Designing an antibody Fv against a HicB family antitoxin

An acidic protein surface interrupted by nonpolar side chains poses two chemical problems at once: a binder must cover the hydrophobic groups while leaving nearby carboxylates either solvated or paired. The site considered here, on a type II toxin-antitoxin system HicB family antitoxin from Bacillota, has this mixed character. All structures and binding effects described below are computed, and none is measured.

Target sequence: MYKDVYIFPAIFDYADDGISIEFPDLPGCLSCASTDEEALYMAQDVLKGFLVCMEKENEEIPKPTPLKDIKEEENQRAVLIEVCVASLREKNKNKFVKKTLSIPYYLNVEAERAGINFSQALQVALKEKLNIN

Starting Fv: VH: QVQLVESGGGLVQPGRSLRLSCAASGFKISNYAMHWVRQVPGKGLEWVSGIFGFSDPTVYADFVKGRFTIARDNAKNSLFLQMNSLRAEDTALYYCAKNGGMGSPNARAMVVWGQGTTVTVSS VL: AIQMTQSPSSLSASVGDRVTITCRTSQTVRRYLNWYQQKPGKAPKLLIYDASNLQSGVPSRFSGSGYGTDFTLTISSLQPEDFATYFCQQDKRMRAAFGQGTKVEIK

This is the structural model for those sequences.
Amino acid sequence: MYKDVYIFPAIFDYADDGISIEFPDLPGCLSCASTDEEALYMAQDVLKGFLVCMEKENEEIPKPTPLKDIKEEENQRAVLIEVCVASLREKNKNKFVKKTLSIPYYLNVEAERAGINFSQALQVALKEKLNIN
Amino acid sequence: QVQLVESGGGLVQPGRSLRLSCAASGFKISNYAMHWVRQVPGKGLEWVSGIFGFSDPTVYADFVKGRFTIARDNAKNSLFLQMNSLRAEDTALYYCAKNGGMGSPNARAMVVWGQGTTVTVSS
Amino acid sequence: AIQMTQSPSSLSASVGDRVTITCRTSQTVRRYLNWYQQKPGKAPKLLIYDASNLQSGVPSRFSGSGYGTDFTLTISSLQPEDFATYFCQQDKRMRAAFGQGTKVEIK
């Protein structure tokens, strides 16, 4: 029923006071931004939150309108937004994956001397960058 | 059972600050767009500020940007308007409003309103 | 910012009259226009959303029409309880805007 990855068209509406973001297929999935980079981030974030909330409420998620069928008005741009919601599901919260990484030799030596758990340190750093508690 | 109850209004001198609160019940405030709308006696409705769900992006009317801050506390299920550097023209009845439900046809409209709280800015 | 102009500013009408209120926007808002009713001493109440859709619990004598920049609220047969001020509001942009209001008085 529910997918791990969704792609929905957003409309970015450009004005002198910023960018308004909506999803034509998802009434109430709204956000705003000041720049294109912020708009992409905000669109992805609101879409993830909205879809996770719909899934929790057992709501049917509509079929996305094809990008070619979206009508752009003056000062609007249709943008495809891809999000992965699988990692936000309760059943996946405790799954672990392995990652092979490279770090500077001196940092590895000092971290091993201090007894640092690399996996735990990485998780803390990622949560901070993602604003996850 | 969806309700919004504003509080924190009062008489305040120009240049001072005031914090308005809006207690929400019957829904999770974090999931919906919320607004402050004011009404000056003898004038119509004037949109002040909005905050949108999930990542809490905020927008402000041109006349209040820089002086007012909208925020919410999801643990208290409450919306706030911090009003600094108040001016006489900020005197109004301030309403809190909630947009319609997610995915519903009225999701962009302000469906639920509080009773308002009065702010008077006077020497 | 999108300018919202309502016409007329006020009107008087008799019970049973057909009343029409217009709202013009300075830029297209497509169908993203709402109508609210406000009675003295009360909070606004949503009547019409998306230009023409009747909110639940609103009498069928209320209707809305329009697209783009020109919108109309119609009360087909005015009732005594329809004495109020009516506001249009655009929600196309995240910075919402209201019209100045139209006061409807019953003769």

Heavy and light chain residues carry the prefixes H: and L:, numbered sequentially along each chain; unprefixed residues belong to the target. Initially, the heavy CDRs cover Leu30 and a helix bearing Phe50 and Cys53, while basic side chains from both chains meet Asp13, Asp17, Glu22 and Glu73. Each round modifies the best design so far and is compared with it.

The first round combines H:G53R/H:M102F/L:M94F, and predicted affinity decreases sharply. In CDR-H3, H:Phe102 keeps the methionine's contact with Phe50 but loses Cys53. In CDR-L3, L:Phe94 gives up a backbone hydrogen bond to Ser20, and the arginine in CDR-H2 only grazes Cys53. The added bulk may disturb the fit, though no single replacement can be blamed.

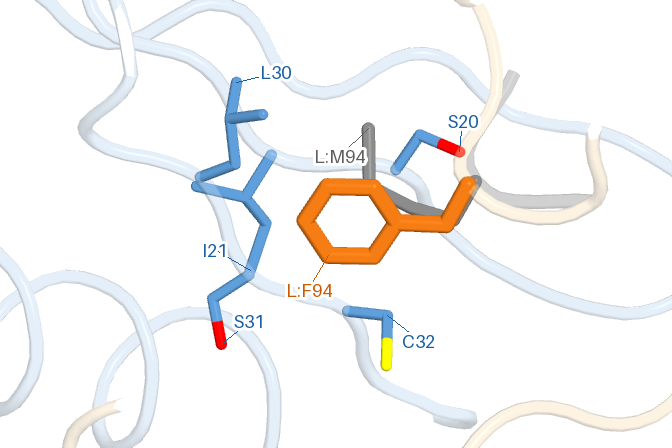
L:M94F beside target Ser20, Leu30, Ser31 and Cys32, with the old side chain gray, the new one orange and the target's residues blue. Only one of the repeated predictions is pictured each time, with dashes for its possible hydrogen bonds; the text goes by what most predictions agree on, which may be fewer bonds.

With H:S55E in CDR-H2, the modelled interaction gets weaker. Serine donates a hydrogen bond to Asp45, whereas glutamate brings a like charge against it. Repulsion is the likely cause, and neighbouring contacts with Cys32 also disappear.

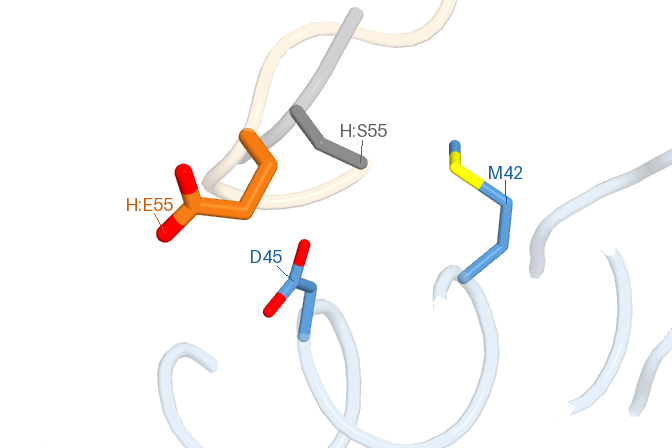
H:S55E with target Met42 and Asp45.

H:G103A/L:T28V/L:R30P leaves predicted affinity essentially unchanged. CDR-H3 loses its backbone hydrogen bond to Pro27, and the proline in CDR-L1 touches Glu73 without the arginine's salt bridge. L:Thr28 has little contact to lose. These interactions may be dispensable here, or their loss may be offset.

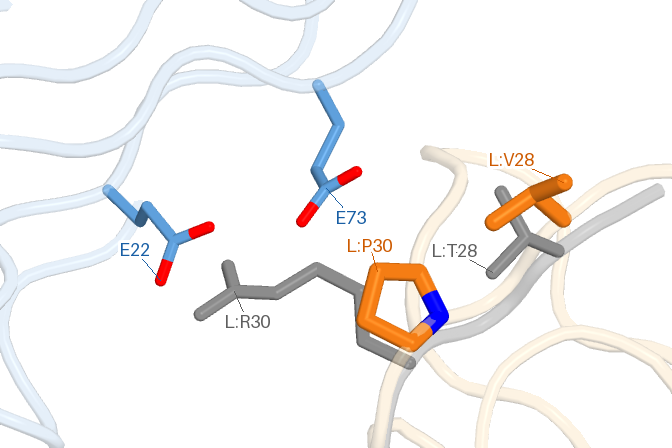
L:R30P and L:T28V with target Glu22 and Glu73.

After H:F52M/H:S55N/L:T28N, the score is again about level. Methionine takes over the phenylalanine's contact with Leu30, and H:Asn55 exchanges the Asp45 hydrogen bond for bonds to Ser31 and the Met42 backbone. L:Asn28 makes no lasting contact. Gains plausibly balance losses, which include packing on Cys32 and Pro27.

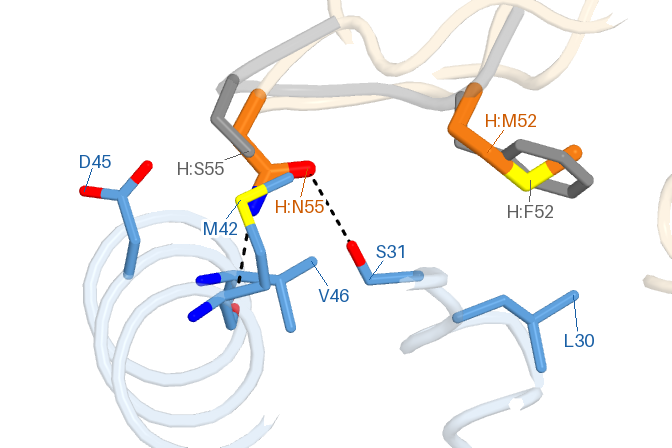
H:S55N and H:F52M near target Leu30, Ser31, Met42, Asp45 and Val46.

H:M102V makes the design less likely to bind, by the model. Valine still meets Phe50 and Cys53 and adds Met54, but the adjacent H:Gly103 loses its bond to Pro27. A short, branched side chain may reach this helix only at some cost to the loop's conformation.

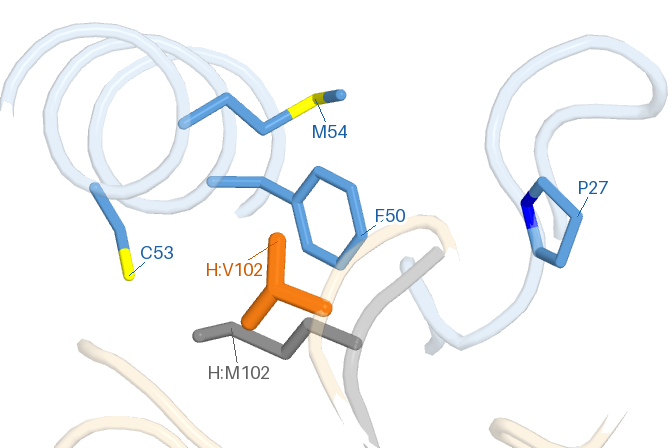
H:M102V among target Pro27, Phe50, Cys53 and Met54.

Next comes H:A33N in CDR-H1, and the modelled interface improves. Alanine has no stable contact, while the asparagine amide hydrogen-bonds to the Gly28 backbone. Satisfying this main-chain group seems to outweigh the lost contact between H:Phe54 and Cys53. The replacement is carried forward.

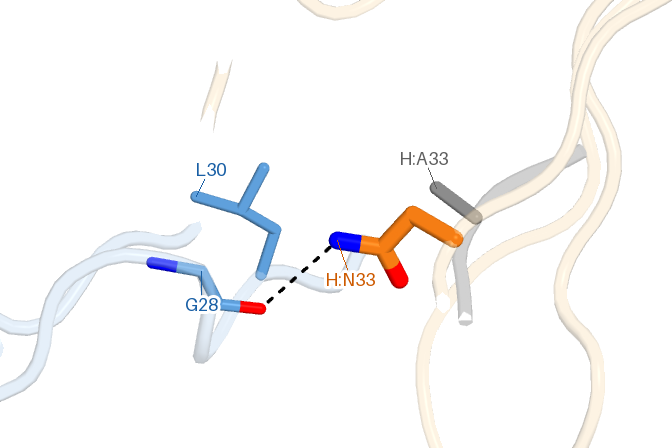
H:A33N beside target Gly28 and Leu30.

The combination H:F54S/H:G103F/H:A107L is far inferior by the score. H:Phe54 lies against Val46, Gly49 and Phe50, a surface that serine hardly reaches. H:Phe103 trades the Pro27 backbone bond for contacts with Phe50, Met54 and Glu59, and H:Leu107 covers Pro27 and Gly28. This extra packing apparently cannot repay the missing ring and the lost hydrogen bonds, including that of H:Asn33.

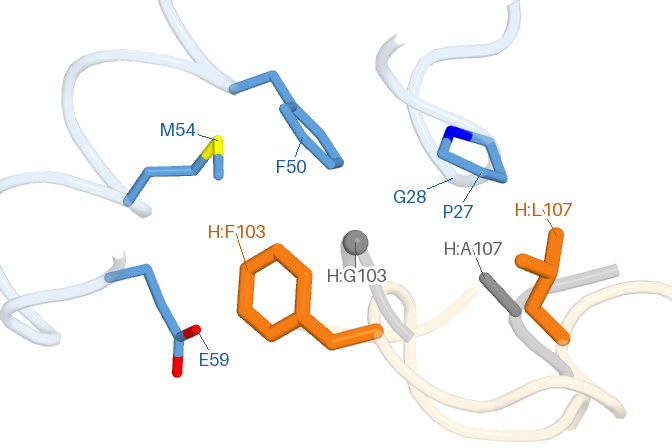
H:G103F and H:A107L with target Pro27, Gly28, Phe50, Met54 and Glu59.

Under H:S55G/H:T58N/H:R108G, the modelled interaction becomes much weaker. The glycines remove the hydrogen bonds to Asp45 and the CDR-H3 salt bridge to Glu22, while position H:58 loses only a marginal touch on Cys32. The whole pose shifts, suggesting that the lost polar contacts help to orient the Fv.

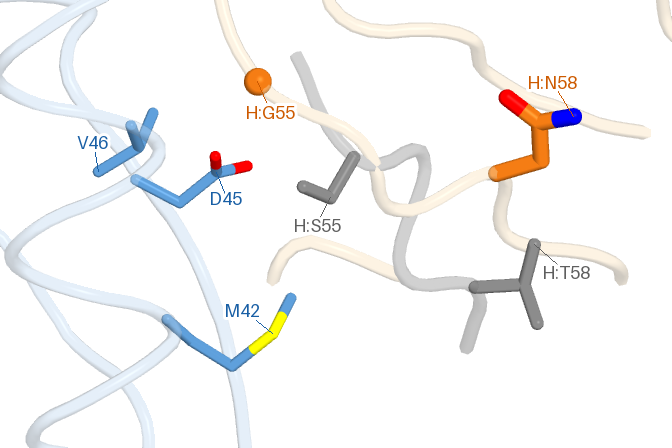
H:S55G and H:T58N near target Met42, Asp45 and Val46.

For H:F54N/H:M102I/H:R108W, predicted affinity decreases steeply. The replacements remove the ring and the methionine that meet Phe50, together with the charge that pairs with Glu22. No reliable bound arrangement emerges, so the new side chains cannot be assigned contacts.

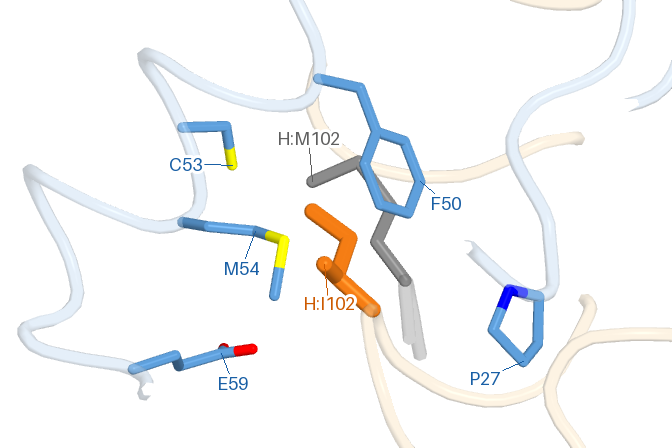
H:M102I with target Pro27, Phe50, Cys53 and Met54.

With H:N31R/H:P57N/H:G103M, the design is more likely to bind, by the model. H:Arg31 retains the Cys53 contact and adds a salt bridge to Glu57. Where proline only packs, H:Asn57 hydrogen-bonds to Ser31 and the Cys32 backbone. H:Met103 gives up the glycine's backbone bond but spreads over Leu26, Pro27, Phe50, Met54 and Pro62. Each change is chemically apt, and their shares cannot be separated. All are kept, although H:Asn33 and H:Ser55 lose their hydrogen bonds.

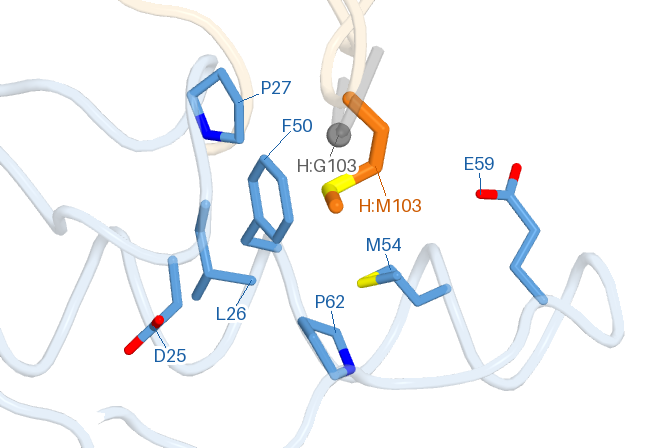
H:G103M among target Leu26, Pro27, Phe50, Met54 and Pro62.

Predicted affinity increases with H:Y32H/H:S104E/L:K92V. Position H:32 stays clear of the target, H:104 still only brushes Pro27, and L:Val92 keeps a backbone bond to Ser20 while surrendering the lysine's salt bridges to Asp13 and Glu22. These contacts do not explain the gain, although a backbone bond between H:Met103 and Pro27 hints at an indirect effect. This becomes the best design so far.

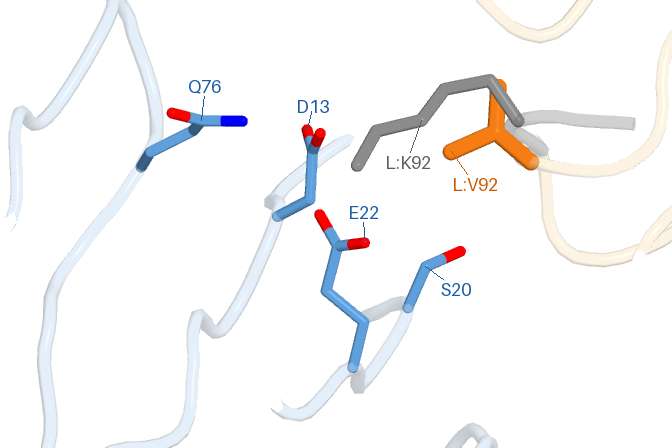
L:K92V with target Asp13, Ser20, Glu22 and Gln76.

On introducing H:S55I/H:M103F/L:R93H, the modelled interface deteriorates markedly. Isoleucine lies against Asp45, whereas serine touches Val46. H:Phe103 abandons Leu26, Pro27 and Pro62 for Cys53, Glu57 and Glu59, perhaps because a rigid ring cannot follow the methionine's path. Histidine reduces the Asp13 salt bridge to a hydrogen bond.

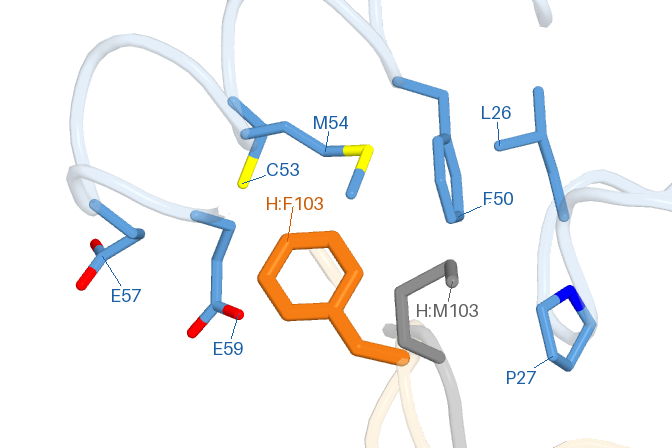
H:M103F near target Leu26, Pro27, Phe50, Met54, Glu57 and Glu59.

H:S55Y alone is inferior by the score. Tyrosine also rests on Asp45 instead of Val46, and H:Phe52 loses its hold on Leu30, Ser31 and Cys32. The ring probably crowds CDR-H2 out of place, a cost that new salt bridges to Glu57 and Glu59 do not recover.

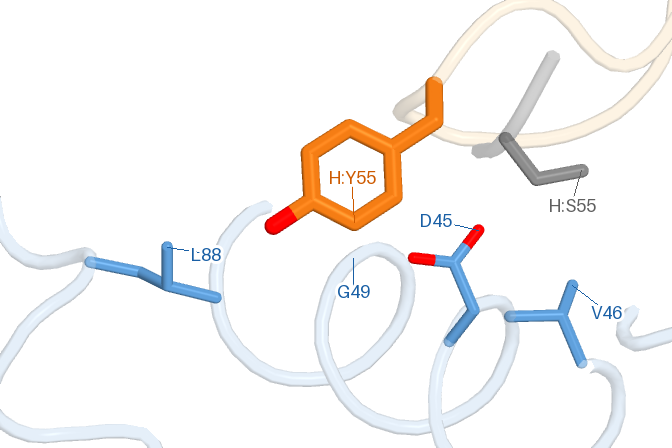
H:S55Y with target Asp45, Val46 and Gly49.

The modelled interaction gets weaker with H:F54L/H:A107Y/L:Y32R. Leucine meets the same helix residues as phenylalanine, tyrosine extends the packing on Pro27, Gly28 and Leu30, and L:Arg32 turns a hydrogen bond to Glu22 into a salt bridge. These local changes offer no clear explanation, although contacts with Met54, Glu73 and Ser20 are lost elsewhere.

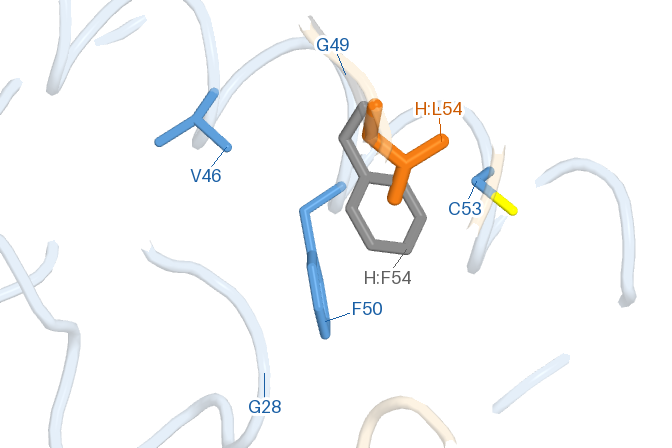
H:F54L against target Val46, Gly49, Phe50 and Cys53.

H:F52V/H:G101L/L:R95E leaves the design much less likely to bind, by the model. Valine is too short to preserve the ring's packing on Leu30, Ser31 and Cys32, and H:Leu101 finds no steady partner. L:Glu95 converts the Asp17 salt bridge into a like-charge encounter. Lost packing and repulsion may both contribute.

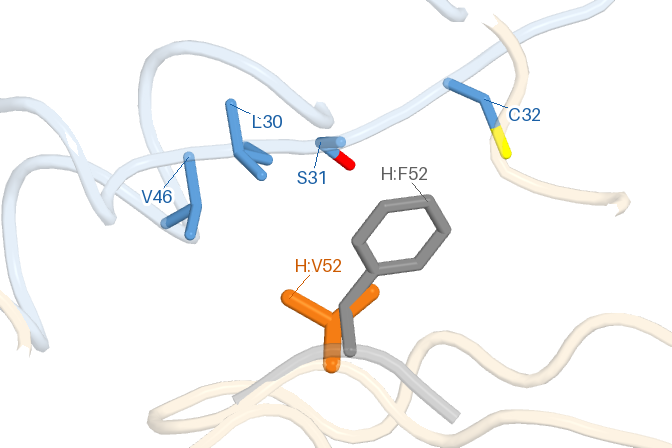
H:F52V with target Leu30, Ser31, Cys32 and Val46.

The best design overall therefore carries H:N31R/H:Y32H/H:A33N/H:P57N/H:G103M/H:S104E/L:K92V. It is far superior to the start by the score, and its interface is predicted with confidence.

Final Fv: VH: QVQLVESGGGLVQPGRSLRLSCAASGFKISRHNMHWVRQVPGKGLEWVSGIFGFSDNTVYADFVKGRFTIARDNAKNSLFLQMNSLRAEDTALYYCAKNGGMMEPNARAMVVWGQGTTVTVSS VL: AIQMTQSPSSLSASVGDRVTITCRTSQTVRRYLNWYQQKPGKAPKLLIYDASNLQSGVPSRFSGSGYGTDFTLTISSLQPEDFATYFCQQDVRMRAAFGQGTKVEIK

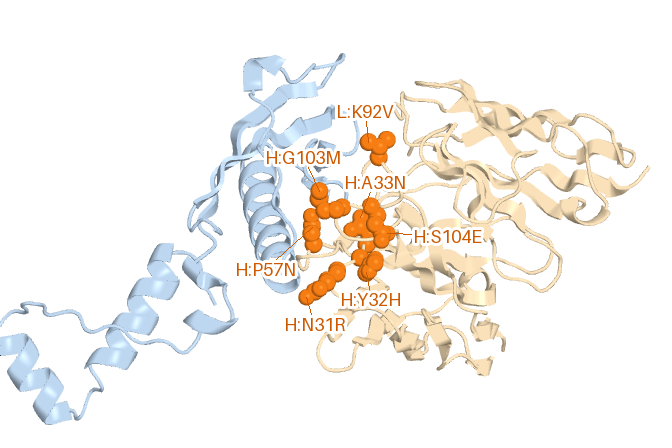
The final complex, with the target pale blue, the binder pale orange and side chains that differ from the start as orange spheres.

For this target, the predictions favor a hydrophobic centre: phenylalanines at H:52 and H:54 over the Leu30 strand and the Phe50 helix, and flexible methionines at H:102 and H:103 spanning Phe50, Met54 and Pro27. They favor neutral amides near target backbone groups, as at H:57 and H:33, although the latter's bond does not persist. Around this centre, arginines at H:31, H:108, L:93 and L:95 pair with Glu57, Glu22, Asp13 and Asp17, while the charges at L:30 and L:92 appear less essential. Because most replacements are tested in groups, the firmest warnings concern glutamate or tyrosine at H:55, where a small polar residue fits, and valine at H:102. More tentatively, the predictions argue against shrinking the central aromatic rings, removing H:Arg108, or placing a carboxylate opposite Asp17.